A phenylalanine at the end of a helix, flanked by a leucine and a glycine, was the landmark of the site on the target, an antitoxin SocA-like Panacea domain-containing protein from Lachnospiraceae. The binder was an antibody Fv.

Target sequence: MIYSALNIAKYVVTFCFKRGNPISNLQLQKILYYIQGYSLALRDEEAFDEEIVAWQYGPVIKAVYDFFSIYAAMPIENSFRIEIEDQEFEKMIRVIALDKMNIPVWKLVEQTHNEAPWKYTTELFGMGSVIPKEYIRRYFKEKCI

Starting design: VH: EVQLVESGGGLIQPGGSLRLSCAASGFTVSDYLMSWVRQAPGKGLEWVSVIQPYDITNYADSVKGRFTISRDNSKNTLYLQMSSLRAEDTAVYYCARVFRFNMDYWGQGTMVTVSS VL: DIQMTQSPFTLSASVGDRVTITCRASQSIGNNLNWYQQKPGKAPKLLIYAATSLRSGVPSRFSGSESGTDFTLTISSLQPEDFATYYCQQQSTTTATFGQGTKVEIK

Modelled complex:
């Protein structure tokens, strides 16, 4: 099942906030990038079909970034009612969020800058270009070996 | 200085096989998208194939299943393995480097003639 | 599949003429449109990338423009070395498509 990137984002924001660790908009973008990567590698399917662009601050889903832009750089202290019916997918989302939610945004940005999907995209196609899904899939499959 | 030099063209019978090579210098072939483009005598340019990082490949429908693009990073060389050749594959074959959505450097081409 | 429709197929012109070649994409391609020049017996040469950007070393008499899915190559004052065949081309990460070519001939 494919979900909208925004619905997954609302779920992640809610999960982090309810655990007392609200995340910023840029942290959210990196977590969504990792959710897509692990979904492509471990489930052989997209978590969402929205494109991820190689921004100067790392991978970004523009529609999600714009939706949460009102928070600027501040933690997103909000809750949304979102259901993820696929229990294994929901568990994967929670595991990734738990792993990433305590990492400062500048470290997440730095990590994504050193990962092949962002690097190849910016070097070969330029800043702001869409990160090919196959670059994400192949990178995360190699990472899972 | 960026250079691309194709070789391996020649006369071959229909149904035969041939491997084209493209030796690259002045850049690392694995760091770029690399493409084959062909031109039948007196005709326009036709894209044939591309190879990307992770050896992700794509082909024109006219050659899919018959041609294989590959590269040997230790030799900094791009290849096109052609099999089940047909008369309509007769063309000059160019290799090209793809960067930022354009083909910025091209080789001189190598002629493949498929004829009985 | 993206198709590139180039016109005219052949154009006769004199030195000093303003030459315009058009290319239409079958769907939106943003600015991912390139122009190449090819002289007989030679490999193509990139002139213009990103629809409007001149490659380094290309004379300023060459220019590109875009409007929606319509793209234009203009040579403001044709020179003897400009008699050649010109191709538009769309490039994606997975495919490329060339126009049919426009041969610019001496009148």

Every structure and every effect on binding described here came from computation, not experiment. Heavy- and light-chain residues carry the prefixes H: and L:, and target residues carry none. Numbering runs sequentially along each chain, not by an antibody scheme.

In the starting model, that phenylalanine, F125, lay against H:L33, H:R100, H:F101 and L:T93, while CDR-H2 covered a neighbouring helical surface around Y120 and Y135. Each mutant was made from the best design so far, called the template.

Carrying H:I56R/H:F99E, the binder was predicted to bind less well than the template. H:I56 had rested against E134 and Y135, and H:F99 against L124, but the mutant could not be placed reliably on the target. Putting charges at two hydrophobic contacts was plausibly costly, though neither edit could be blamed alone. Both were dropped.

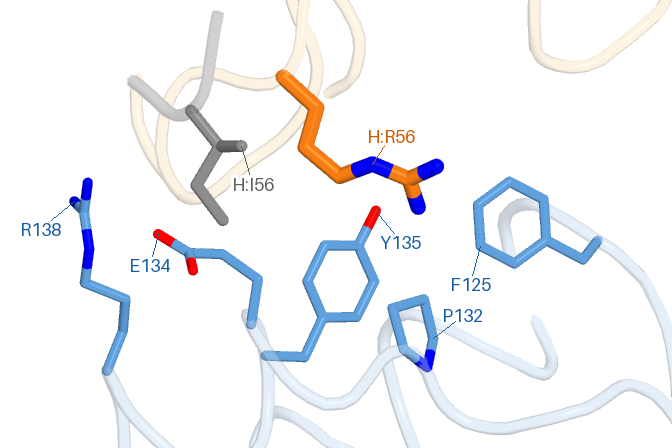
H:I56R is shown near F125, E134, Y135 and R138, with the old side chain gray, the new one orange and target residues blue. These views use one predicted model apiece and draw its polar contacts as dashes; some don't hold up in repeat predictions, and the text doesn't count them.

Judged against the template, the H:P53L/H:I56V/H:F101L mutant's modelled hold on the target was looser. H:P53 had touched Y120, L124 and Y135, H:I56 had met E134 and Y135, and H:F101 had leaned on F125. No dependable arrangement emerged for the mutant, which was set aside. All three replacements were hydrophobic, suggesting that shape mattered as well as greasiness.

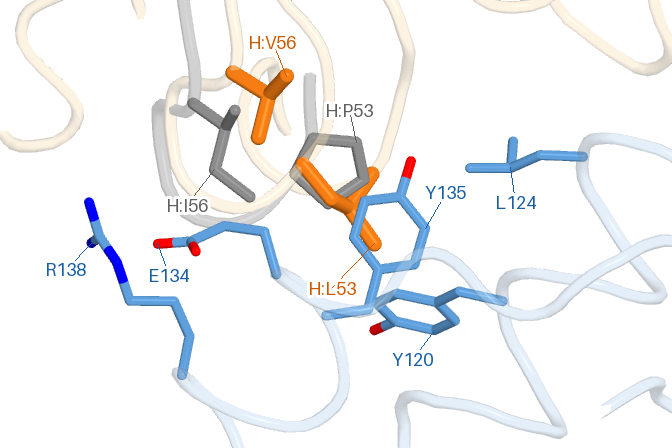
H:P53L and H:I56V are shown with Y120, L124, E134, Y135 and R138.

Binding was computed for H:I56Y, which hurt it. The isoleucine's contacts with E134 and Y135 gave way to an uncertain binding geometry, perhaps because a large ring fitted poorly where a compact, branched side chain had sat. H:I56 stayed.

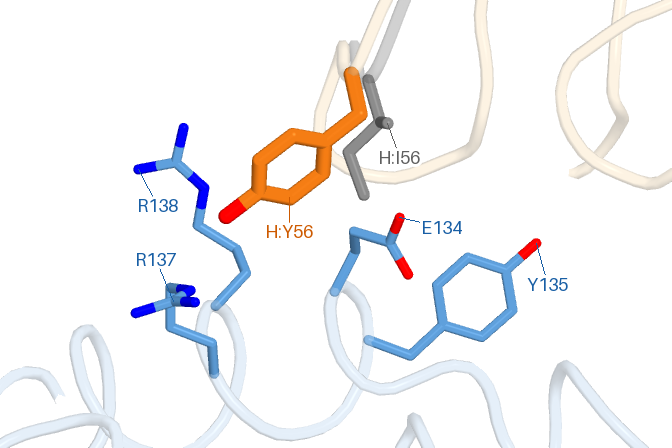
H:I56Y is shown beside E134, Y135, R137 and R138.

H:F99Y produced tighter predicted binding than the template. The ring still lay on L124, and the residue now also formed a hydrogen bond to the backbone of E123. Tyrosine can add a polar contact without giving up aromatic packing, which probably explained the gain. This mutant became the template.

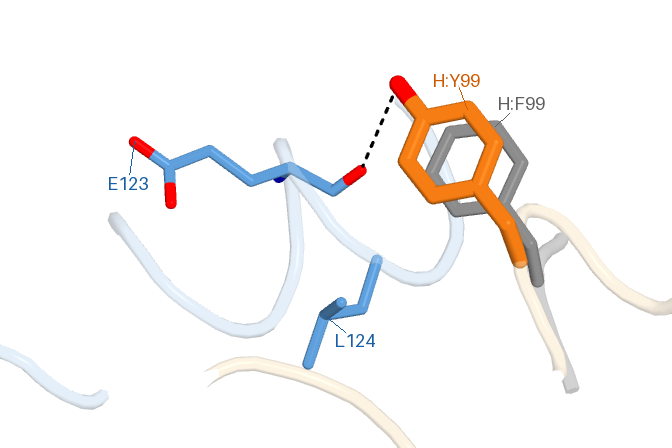
H:F99Y is shown beside E123 and L124.

With H:N102S/L:N32R, the binder was improved in predicted binding. Neither position touched the target consistently before or after, so the contacts did not explain the result. Both edits were carried forward.

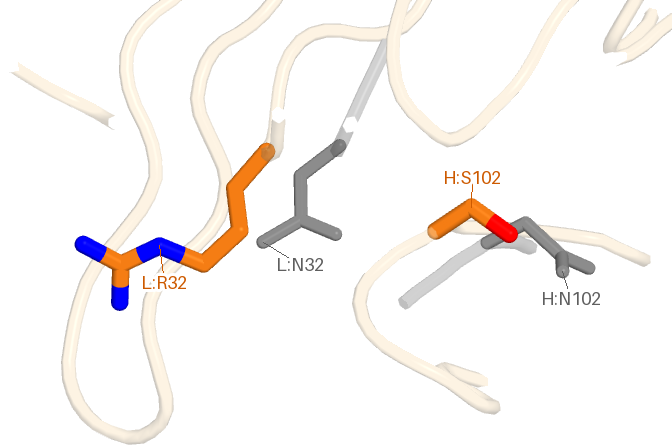
H:N102S and L:N32R are shown, with no target residue near enough to draw.

Set against the template, the H:Y99F mutant's computed hold was neither clearly firmer nor looser. In this template the tyrosine no longer showed its hydrogen bond to E123, and either ring simply covered L124. The hydroxyl's value therefore seemed to depend on the surrounding sequence. The template kept H:Y99.

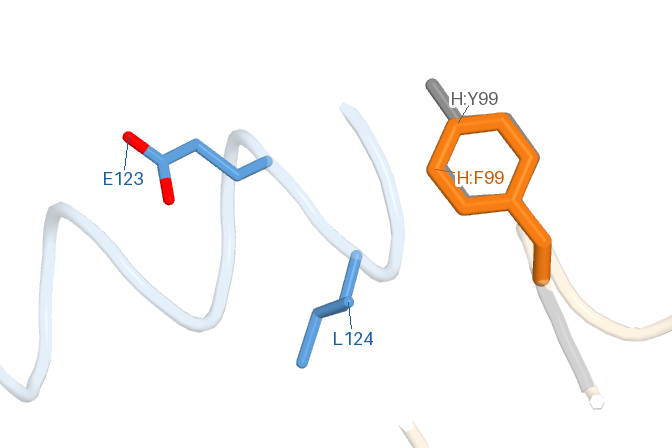
H:Y99F is shown next to E123 and L124.

Binding was evaluated for H:Y32V/H:Y54I/H:R100Y, which was predicted to hurt it severely. H:Y32 had touched L124. H:Y54 had nestled among A116, Y120, Y135, R138, Y139 and E142, its backbone hydrogen-bonded to R138. H:R100 had lain along L124, F125 and G126, bonding to the backbones of T122 and E123 and, through its own backbone, to that of L124. The mutant had no trustworthy position on the target and was discarded. Disturbing two richly connected residues at once was the likely cause, though the edits were not separated.

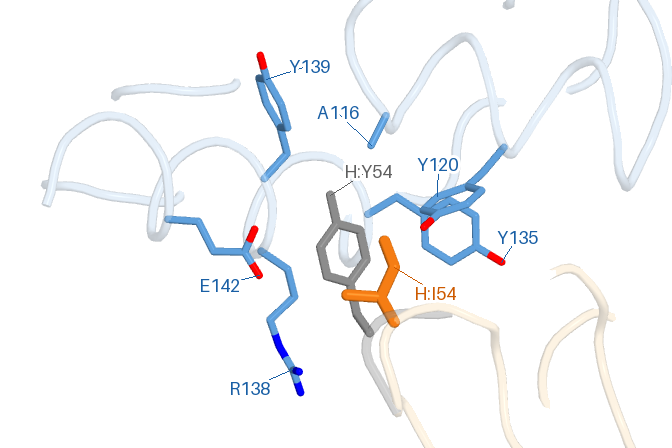
H:Y54I, laid onto the earlier design's pose, is shown among A116, Y120, Y135, R138, Y139 and E142.

L:L33F/L:T94N gave tighter modelled binding than the template. Neither the old nor the new residues made lasting contact with the target, leaving the gain unexplained. The pair joined the template.

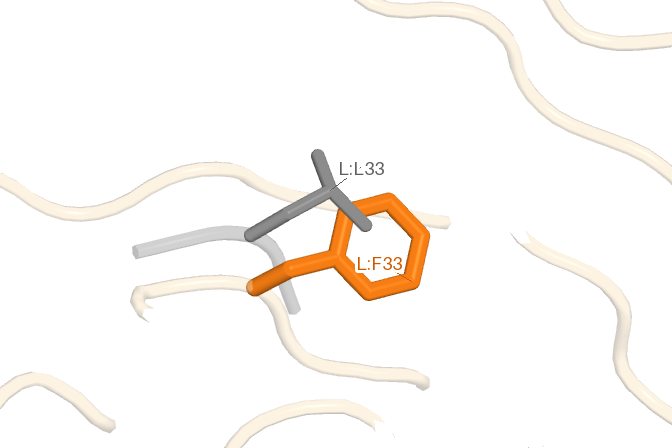
L:L33F is shown, with no target residue within drawing range.

Carrying H:M34L, the binder was expected to bind better than the template. Neither methionine nor leucine engaged the target steadily, but nearby H:D31 gained a hydrogen bond and packing with Y120. This position usually points into the antibody's core, so the leucine may have adjusted how CDR-H1 sat. The edit was kept.

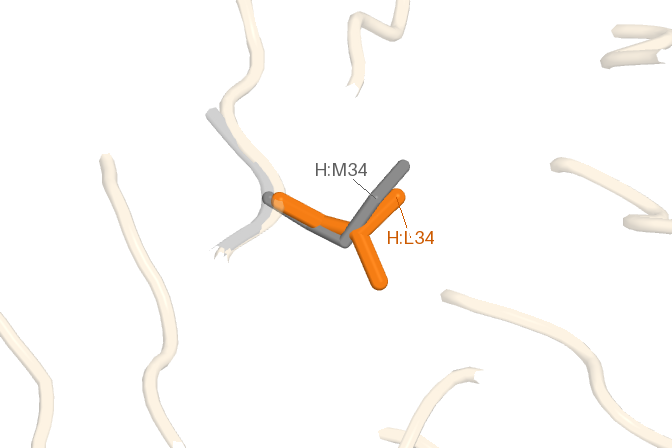
H:M34L is shown, with no target residue close enough to include.

Compared with the template, the H:Y54F/H:Y99F/L:T93Y mutant's predicted hold was firmer. H:F54 preserved all of the tyrosine's contacts, including the backbone bond to R138. H:F99 stayed on L124 but gave up the packing and hydrogen bond that H:Y99 made with E123 in this template. Where L:T93 had reached only F125, L:Y93 also extended to V130 and P132 and hydrogen-bonded to the V130 backbone. That longer reach was a plausible contribution, but the edits were assessed together, and all three were adopted.

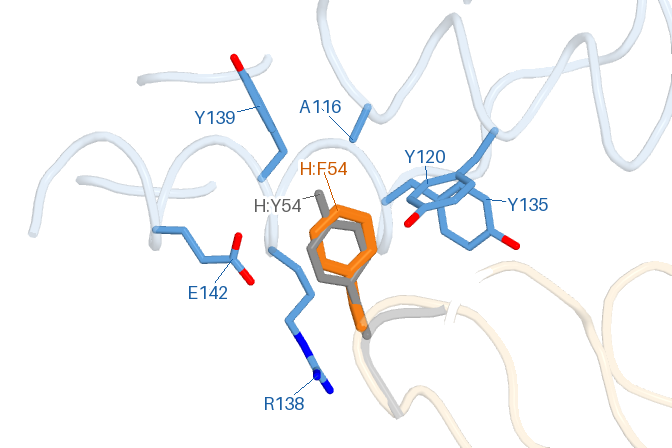
H:Y54F is shown among A116, Y120, Y135, R138, Y139 and E142.

With H:D31Q/H:Q52D/H:D55N, the binder was greatly impaired in computed binding. H:Q31 lost the aspartate's hydrogen bond and packing with Y120 and only grazed L124. H:D52 still bonded to and lay against Y135, while H:N55 lost a faint contact with R138. Beyond the edits, H:Y32 left L124, and H:F54 left Y139 and E142. Modest polar swaps had apparently unsettled both loops, and they were rejected.

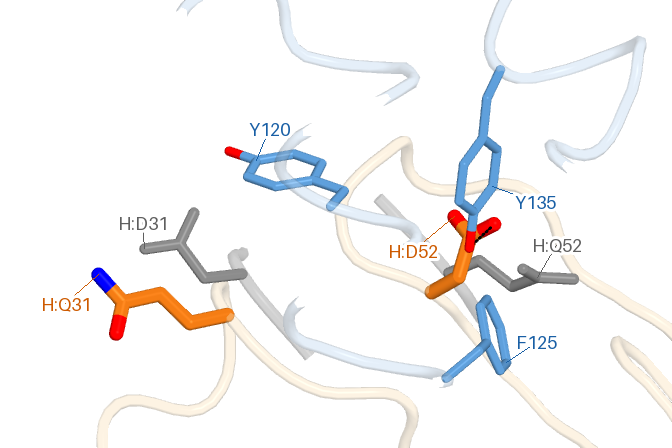
H:Q52D and H:D31Q are shown with Y120, F125 and Y135.

H:Y32L produced predicted binding about equivalent to the template's. The leucine only brushed L124, where the tyrosine had made fuller contact. H:F99 also came off L124, while H:P53 gained contact with Y135. The ring of H:Y32 thus appeared dispensable, but with nothing gained, the template retained it.

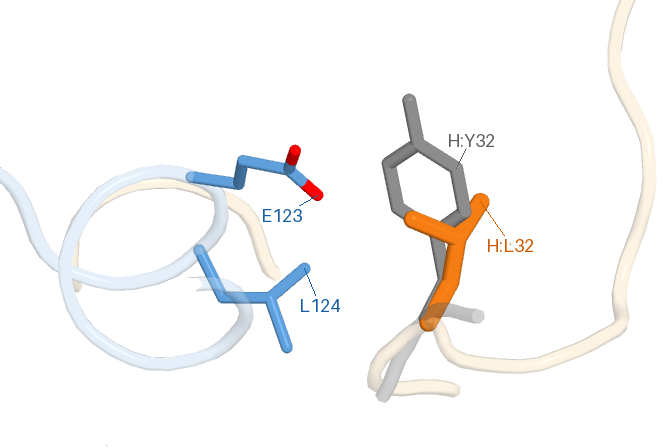
H:Y32L is shown beside E123 and L124.

Binding was modelled for H:F99A, which weakened it. Alanine scarcely reached L124, and neighbouring H:R100 lost its hydrogen bond to the T122 backbone. A ring here, whether phenylalanine or tyrosine, may have both covered L124 and helped position the arginine. H:F99 remained.

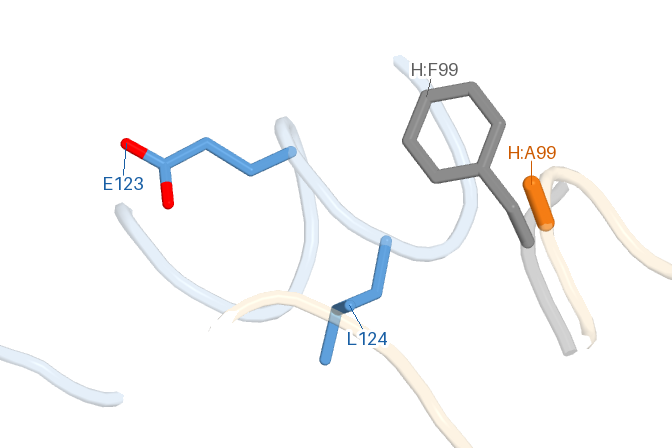
H:F99A is shown with E123 and L124.

L:Y93H led to looser computed binding than the template. Histidine kept the contact with F125 but lost V130 and P132, along with the bond to the V130 backbone. Elsewhere, H:L33 parted from L124 and H:P53 picked up Y135. This single edit supported the idea that tyrosine's length and hydroxyl mattered, since a smaller polar ring did not substitute. It was not kept.

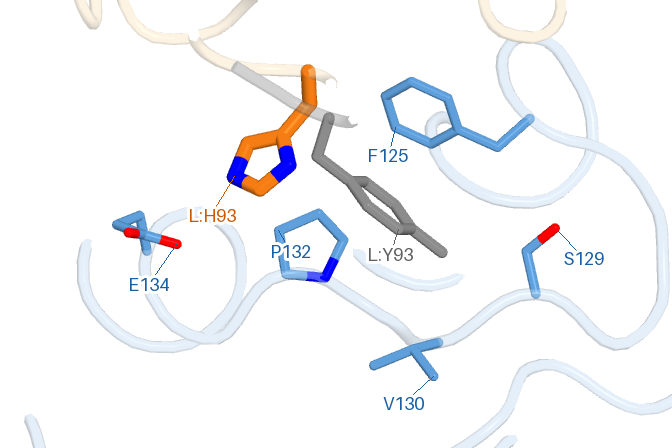
L:Y93H is shown near F125, S129, V130, P132 and E134.

Carrying H:P53Y/L:Y93I, the binder fell far below the template in predicted binding. H:Y53 touched Y120 and Y135, whereas the proline had touched Y120 and L124. L:I93 retained F125 and P132 but neither contacted nor bonded to V130. H:D31 also lost Y120, and H:Y32 lost L124, perhaps because the bulky new ring displaced CDR-H1. Each edit's share of the loss was unknown, and both were dropped.

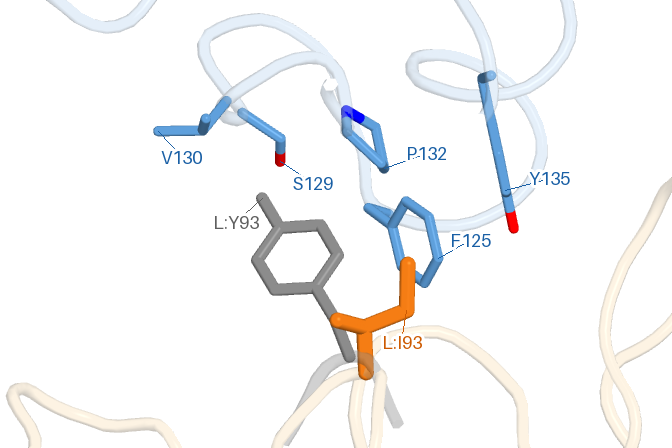
L:Y93I is shown near F125, S129, V130, P132 and Y135.

Judged against the template, the H:Y32V/H:P53G mutant's modelled hold was far looser. The valine hardly met L124, and the glycine traded the proline's packing against Y120 and L124 for a backbone hydrogen bond to Y135. H:D31 again lost Y120, and H:F54 lost E142. Since H:Y32L had been tolerated, suspicion fell on replacing rigid proline with flexible glycine, although valine was never tried alone. The template was unchanged.

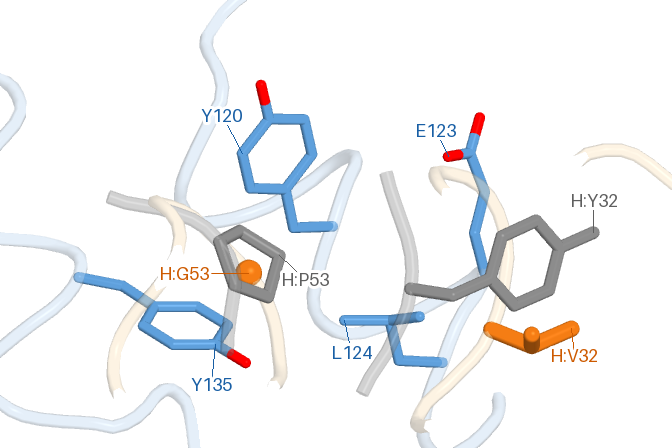
H:P53G and H:Y32V are shown with Y120, E123, L124 and Y135.

The best design overall was therefore the template established by H:Y54F/H:Y99F/L:T93Y, and it was predicted to bind far better than the start, with a confidently modelled interface. Its net edits were H:M34L/H:Y54F/H:N102S/L:N32R/L:L33F/L:T93Y/L:T94N, with H:F99 back as it began.

Final design: VH: EVQLVESGGGLIQPGGSLRLSCAASGFTVSDYLLSWVRQAPGKGLEWVSVIQPFDITNYADSVKGRFTISRDNSKNTLYLQMSSLRAEDTAVYYCARVFRFSMDYWGQGTMVTVSS VL: DIQMTQSPFTLSASVGDRVTITCRASQSIGNRFNWYQQKPGKAPKLLIYAATSLRSGVPSRFSGSESGTDFTLTISSLQPEDFATYYCQQQSYNTATFGQGTKVEIK

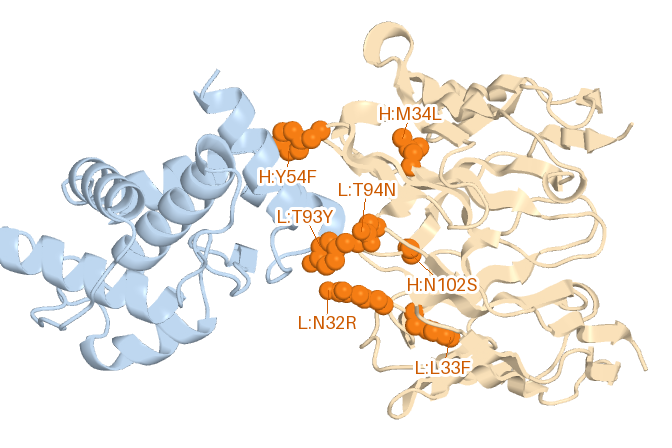
The whole final complex is shown with the target pale blue, the binder pale orange and side chains that differ from the start as orange spheres.

The predictions favored a binder that surrounded L124 and F125 with hydrophobic side chains and hydrogen-bonded to the target backbone nearby. H:L33, H:F101 and an aromatic ring at H:99 supplied the packing, H:R100 bonded along T122 to L124, and tyrosine at L:93 bridged from F125 to V130 and P132. On the helical surface, they favored phenylalanine or tyrosine at H:54, proline at H:53 and isoleucine at H:56, with H:D31 and H:Q52 as polar partners for Y120 and Y135. Positions without direct contact also counted, as leucine at H:34 showed, while H:32 accepted either tyrosine or leucine.

The single edits that the predictions argued against were tyrosine at H:56, alanine at H:99 and histidine at L:93. With less certainty about the individual culprits, they also disfavored combinations that put charges on hydrophobic contacts, replaced H:P53, reshuffled the polar residues of CDR-H1 and CDR-H2, or removed the ring at H:54 together with the arginine at H:100.